# Fitting a helical minibinder to a deaminase-reductase domain

The binder covers a largely nonpolar surface of a bifunctional deaminase-reductase C-terminal domain-containing protein from Actinomycetota. Short helices and loops there present prolines, leucines and tryptophans, with charged residues around the edge. Every structure and outcome here is computed, with no affinity measurement behind it.

Target: MRIKTHMAVSIDGYITTPEGWPVQLSMPTFAGRTSHGLPEFLASCRGAVMGRTTFLPALDAPEWPWPGLRVFVLTSSPLPEGTPEDVVTAADPAQLLKLMAEADLGGDVHLVGGQQTLEAFLAIGAVSQLGVLTVPRLVGSGVRMTAEGSAFRRFEFQSSRTFPDGCTEQIYTPAASS

Starting binder: SKIEKKIESLEAFAERLEREIDEFLELAEENPNDPDKRRGAYTKAGFRDMALQYAKAKIIRLERKLQ

Predicted starting complex, target first:
Amino acid sequence: MRIKTHMAVSIDGYITTPEGWPVQLSMPTFAGRTSHGLPEFLASCRGAVMGRTTFLPALDAPEWPWPGLRVFVLTSSPLPEGTPEDVVTAADPAQLLKLMAEADLGGDVHLVGGQQTLEAFLAIGAVSQLGVLTVPRLVGSGVRMTAEGSAFRRFEFQSSRTFPDGCTEQIYTPAASS
Amino acid sequence: SKIEKKIESLEAFAERLEREIDEFLELAEENPNDPDKRRGAYTKAGFRDMALQYAKAKIIRLERKLQ
């Protein structure tokens, strides 16, 4: 089981616009016409892990966003009534990692985001792959991929590709000794 | 086959999600001075995009089973 990401980010490092929605939605061609490698990335995933703010709006969505996946939520607060019974929570990323392992998923876990959840799993060395989709935008403000003051971390380049709409994908893995 | 029928169902679902995403993104662009309407439209588009990518991933997995 590996925890991996595939996150859209602006040229200047933001995962959201200033208004707080995902930066990839600023691209008129992103929404389904070019999937930017995401379906191939997700094909090995049987779980999804996210923070509370990423999770909560799904309870009011007309379409469940994670069909056929086990959902794990990093939160110290109870989830609302109406949350599906098979959703797993923990306040501690190491505990949530243990619960993912115990679930015997038979596949990888998609780290959906956001910033704080990514930091939590980076801090315990649990992120096996960092996929970055650079969106050709300068945003100027919003939520960054990593929090201010995040520890220095080294990654090794694995692959990249370009898309006709100007997005670029870079795949990184953690460096063994950094 | 059962797998082929499931793939066809997922393809139809993906096509519907693509159309709905386009509609919500257009709604946001048509309302540049209404932040609540824009936020609502982008939220609806974002969740549909997530469901769309997982649906496409399921199609890939099912296609591999046909081999």

The binder has two helices. The second runs from target W21 and L25, past P65 and W66, to L42 and R46, while the first makes peripheral contacts. Each trial is compared with the parent, the best design so far, which stays in place unless a variant beats it.

## Trial 1: I60W

Binder I60, late in helix 2, rests against target P39, E40 and A43. With tryptophan there, the modelled interface deteriorates. W60 keeps E40 and A43 but loses P39, suggesting that the indole fits this patch less well than a compact aliphatic group.

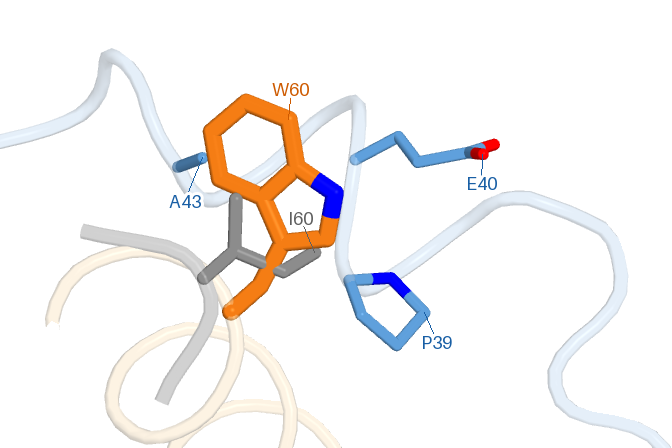
I60W beside target P39, E40 and A43, with the old side chain gray, the new one orange and target residues blue. Only one of the repeated predictions is pictured each time, with dashes for its possible hydrogen bonds; the text follows the consensus of the predictions, so the two can differ.

## Trial 2: D22Q

On helix 1, D22 forms a salt bridge with target R33. Substituting glutamine leaves predicted affinity essentially unchanged. Q22 gives up the bridge and only grazes target P28, so this ion pair seems dispensable, as exposed ones often are.

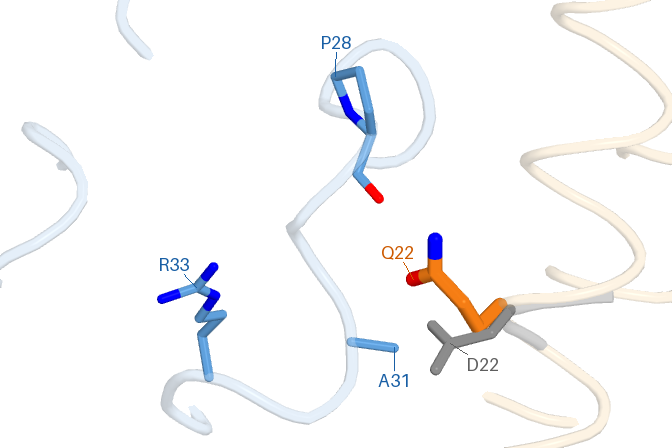
D22Q with target P28, A31 and R33.

## Trial 3: Y42M and A51Q

In helix 2, Y42 lies against target W21 and L25, while A51 hardly reaches target W64 and P65. Together, the substitutions are predicted to stabilize the complex, and both enter the parent. M42 retains the tyrosine's partners, and Q51 packs against P65 and hydrogen-bonds to the target's E63 backbone. The longer reach at 51 is a plausible benefit, although either change could be responsible.

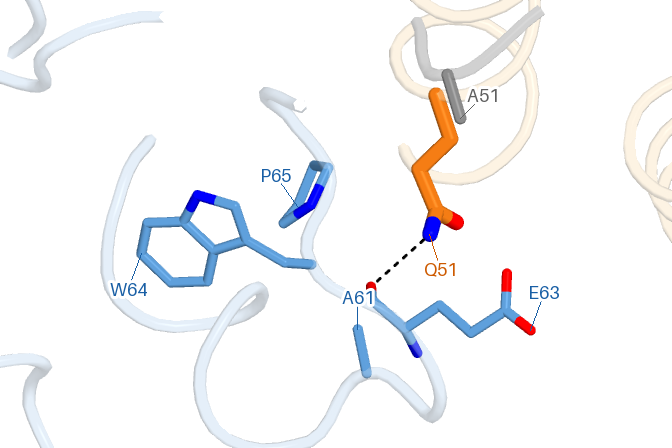
A51Q with target A61, E63, W64 and P65.

## Trial 4: I21T and D49E

I21 in helix 1 contacts target A31, and D49 in helix 2 brushes target F30 and G32. The double variant scores below the parent. T21 still meets A31 and E49 reaches F30 and A31, but binder Q53 loses its hydrogen bond to target S35. That loss, or threonine's smaller nonpolar surface, may account for the decline.

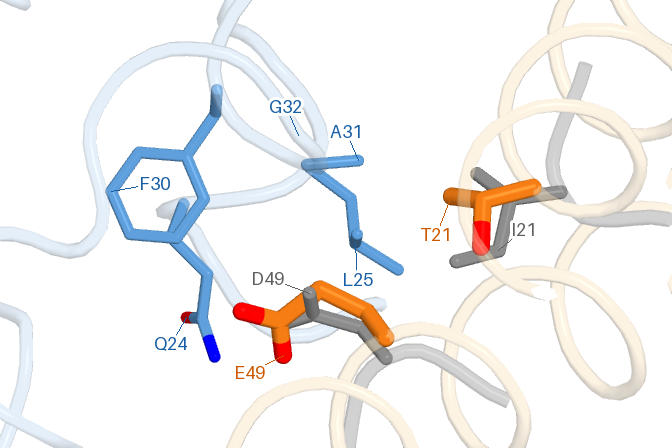
D49E and I21T with target Q24, L25, F30, A31 and G32.

## Trial 5: A57I and I60M

These substitutions fall about one helical turn apart, where A57 nestles against target P39 and L42, and I60 covers P39, E40 and A43. Predicted affinity is far lower, and the binder can no longer be placed reliably. With no contacts to inspect, crowding by a branched side chain at 57 is only a suspicion.

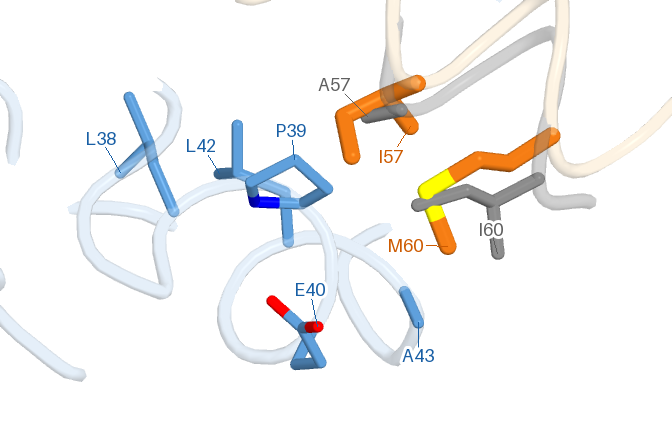
A57I and I60M with target L38, P39, E40, L42 and A43.

## Trial 6: M42R and F47E

Both substitutions introduce charge: M42 touches target W21 and L25, and F47 spans target P57, A58, A61 and P65. The modelled interface deteriorates sharply. R42 keeps only W21, E47 finds no lasting partner, and binder M50 comes off target W66. Most likely, these nonpolar patches offer little to repay stripping water from a charged group.

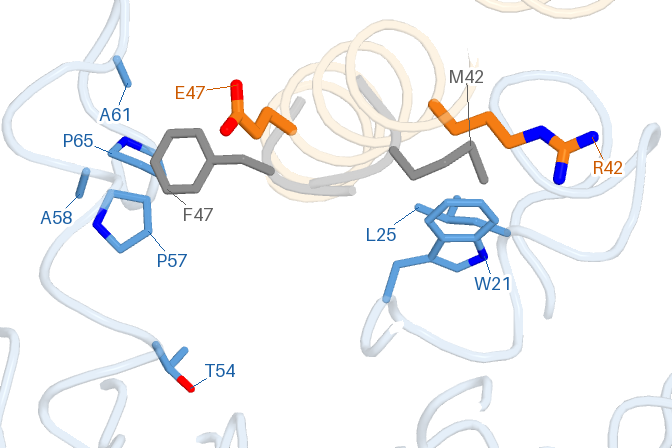
F47E and M42R with target W21, L25, T54, P57, A58, A61 and P65.

## Trial 7: F13K and R39L

F13 in helix 1 leans on target E63, and R39 in helix 2 hydrogen-bonds to the target's E19 backbone. The variant scores level with the parent. K13 forms a salt bridge with E63, while L39 merely skims target E19, G20 and W21. Either the changes offset each other or neither contact matters much.

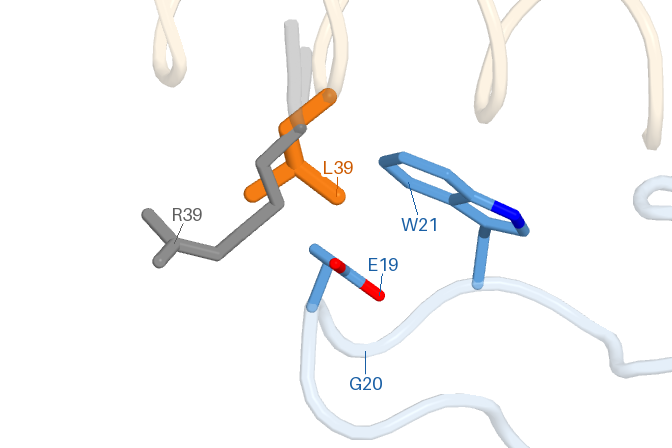
R39L with target E19, G20 and W21.

## Trial 8: R39K and Y54L

R39 has its bond to the target's E19 backbone; Y54, midway along helix 2, sits among target L42, W66 and L69 and hydrogen-bonds to H110. Predicted affinity is higher, and both substitutions are carried forward. K39 makes only glancing contact. L54 gives up the H110 bond but adds target P67 to its nonpolar neighbors, and binder R61 gains a hydrogen bond to the target's A43 backbone. Leucine may let the helix seat better, though its effect is not isolated.

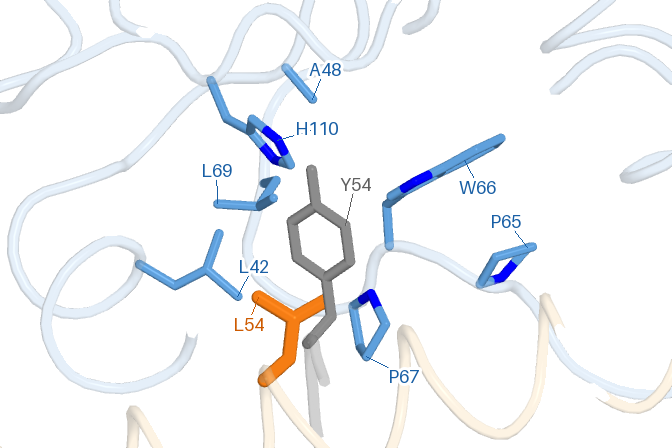
Y54L with target L42, A48, P65, W66, P67, L69 and H110.

## Trial 9: Q51F

Q51 now hydrogen-bonds to target E63 and lies against P65. Phenylalanine here is predicted to destabilize the complex. The ring contacts target A61 and P65 but cannot replace the hydrogen bond, and binder R61 also loses its backbone bond. This edge of the site appears to suit a polar tip better than an aromatic ring.

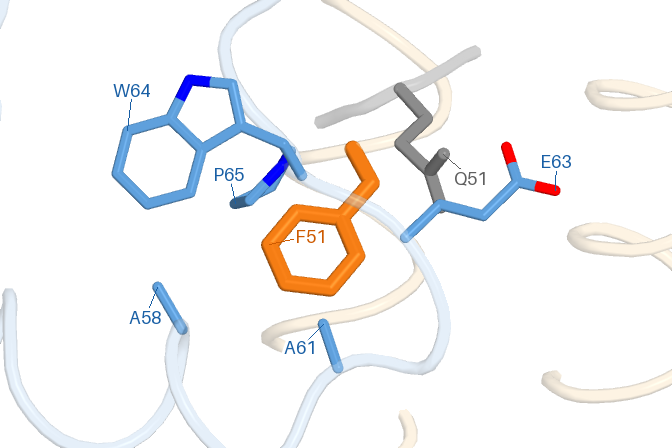
Q51F with target A58, A61, E63, W64 and P65.

## Trial 10: A57D

Aspartate replaces the alanine whose methyl group meets target P39 and L42. The design scores far below the parent. D57 loses L42 and lies near the like charge of target E40, and the whole binder shifts, pulling Q51 off target P65. Repulsion and the cost of burying a carboxylate probably both contribute.

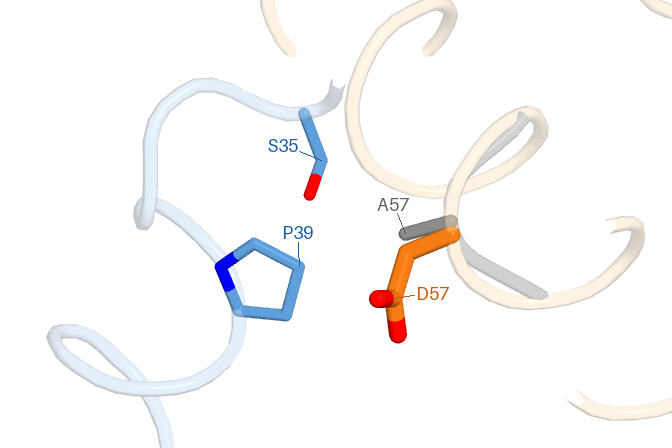
A57D with target S35 and P39, the old binder superimposed on the new pose.

## Trial 11: K39R and R61E

K39 lightly touches target E19 and W21. R61, near the end of helix 2, bonds to the target's A43 backbone and packs against A43 and R46, despite sharing R46's charge. With both replaced, predicted affinity is lower. R39 just brushes W21, and E61 forms a salt bridge with R46 but loses the arginine's other contacts. The bridge may not repay those losses, though the change at 39 could share the cost.

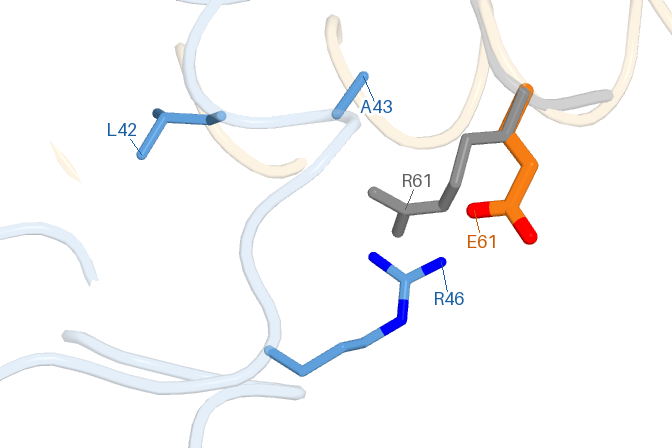
R61E with target L42, A43 and R46.

## Trial 12: D49N and I60L

D49 rests on target F30, and I60 on target P39, E40 and A43. These conservative substitutions make no appreciable difference to the modelled interface. N49 keeps F30, and L60 keeps P39 and E40, suggesting that 49 needs no charge and 60 accepts a similarly sized aliphatic group.

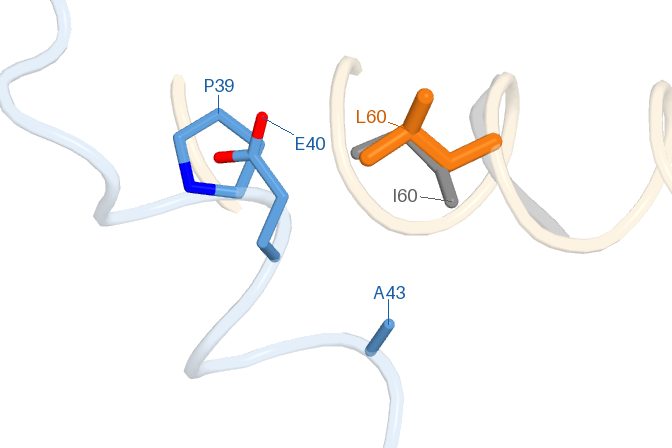
I60L with target P39, E40 and A43.

## Trial 13: K44Q

K44, on helix 2, has no persistent contact with the target. With glutamine in its place, the modelled interface improves, and this becomes the parent. Q44 only grazes target A61 and P62, too little to explain the gain.

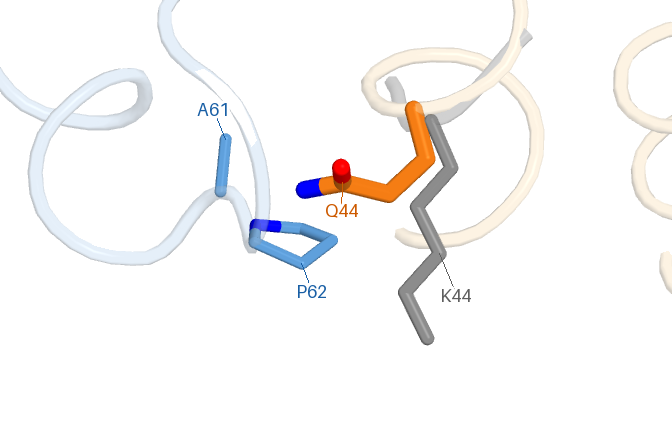
K44Q with target A61 and P62.

## Trial 14: D49N and R61M

D49 touches target F30, while R61 contacts target A43 and R46 and bonds to the A43 backbone. Predicted affinity holds steady. N49 stays on F30, and M61 keeps only the packing against A43. Relief from the neighboring positive charge may balance the lost bond.

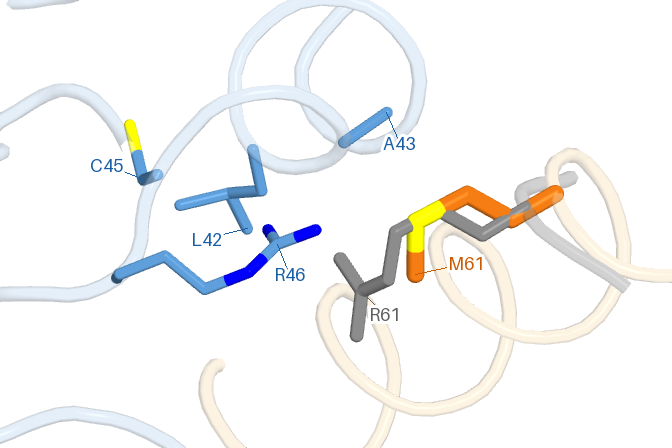
R61M with target L42, A43, C45 and R46.

## Trial 15: R48L and I60T

In helix 2, R48 lies against target P62, and I60 against target P39 and E40. The pair is predicted to destabilize the complex severely. Neither new side chain holds a contact, and binder R61 no longer packs against target R46. Both replacements may be too short to reach their partners.

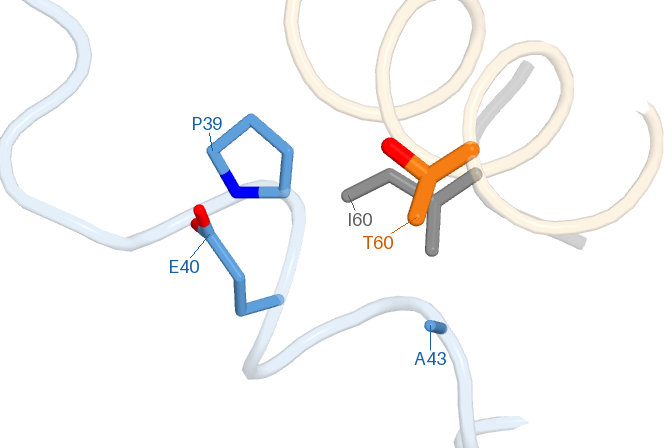
I60T with target P39, E40 and A43.

## Trial 16: E20I and F47V

E20 in helix 1 sits near the like charge of target E63, and F47 covers target P57, A58, A61, P65 and W66. This variant scores below the parent. I20 makes no regular contact, and V47 reaches only P57 and P65. The reduced coverage probably outweighs any relief of repulsion.

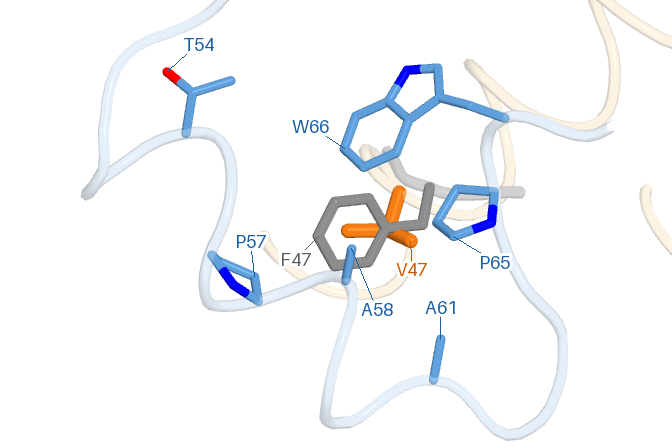
F47V with target T54, P57, A58, A61, P65 and W66.

## Trial 17: L17F and R64F

L17 in helix 1 just reaches target E63, as R64 at the end of helix 2 does target A43. Two phenylalanines leave predicted affinity about where it was. F17 remains marginal and F64 has no stable partner, so the rings seem to find little surface to bury.

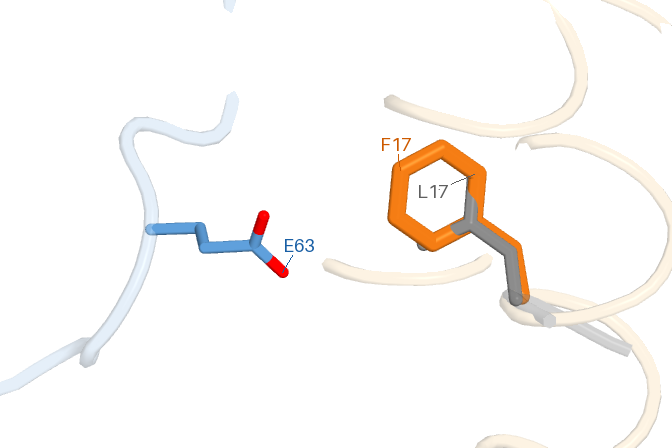
L17F with target E63.

## Trial 18: M42Y and L54Y

The starting tyrosines return, replacing M42 against target W21 and L25, and L54 among target L42, W66, P67 and L69. Predicted affinity is much lower. Y42 keeps the same partners, while Y54 regains the H110 hydrogen bond and loses P67; binder E18 also loses a salt bridge with target R33. Together with trials 3 and 8, this suggests that at least one of these sites prefers a smaller, nonaromatic side chain.

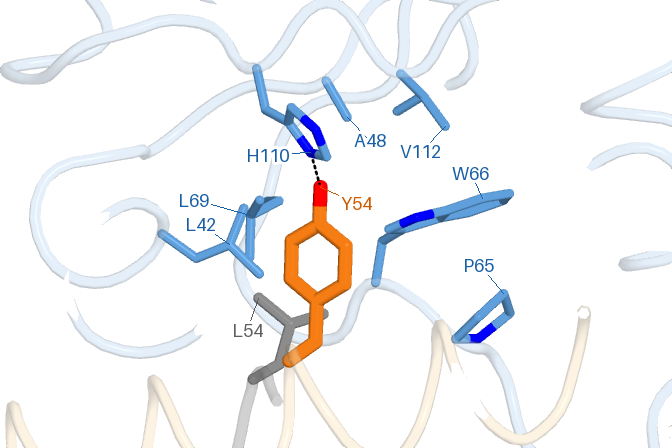
L54Y with target L42, A48, P65, W66, L69, H110 and V112.

## The final design

The best design is the one from trial 13, carrying R39K, Y42M, K44Q, A51Q and Y54L. It scores far above the start, and its interface is modelled with confidence.

Final binder: SKIEKKIESLEAFAERLEREIDEFLELAEENPNDPDKRKGAMTQAGFRDMQLQLAKAKIIRLERKLQ

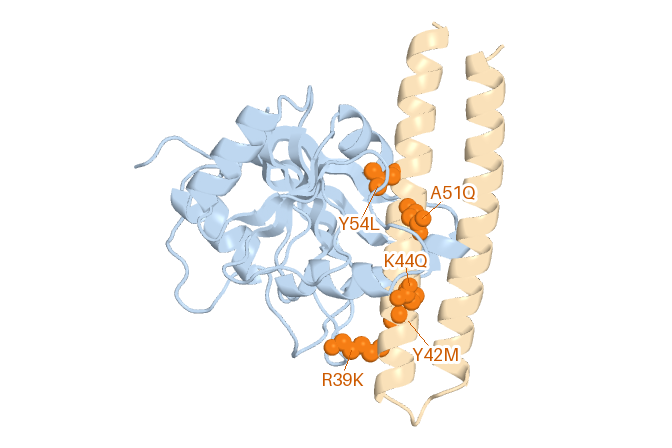
The final complex, with the target pale blue, the binder pale orange and side chains that differ from the start as orange spheres.

## What this target wants

The predictions favor a helix 2 with closely fitted nonpolar side chains: methionine at 42 against target W21 and L25, phenylalanine at 47 across P57 to W66, leucine at 54 between L42 and W66, alanine at 57, and isoleucine or leucine at 60 over P39. Several of these preferences rest on paired substitutions. Around that core, they favor glutamine at 44 and 51. Binder M50 on target W66, and Q53 and K56 bonded to target S35, also belong to the final interface but were never varied.

The models argue against aspartate at 57, large rings at 51 or 60, and restoring both tyrosines, and more tentatively against charging 42 and 47 or shrinking 47 or 60. New salt bridges at the rim brought no predicted gain in the variants that carried them.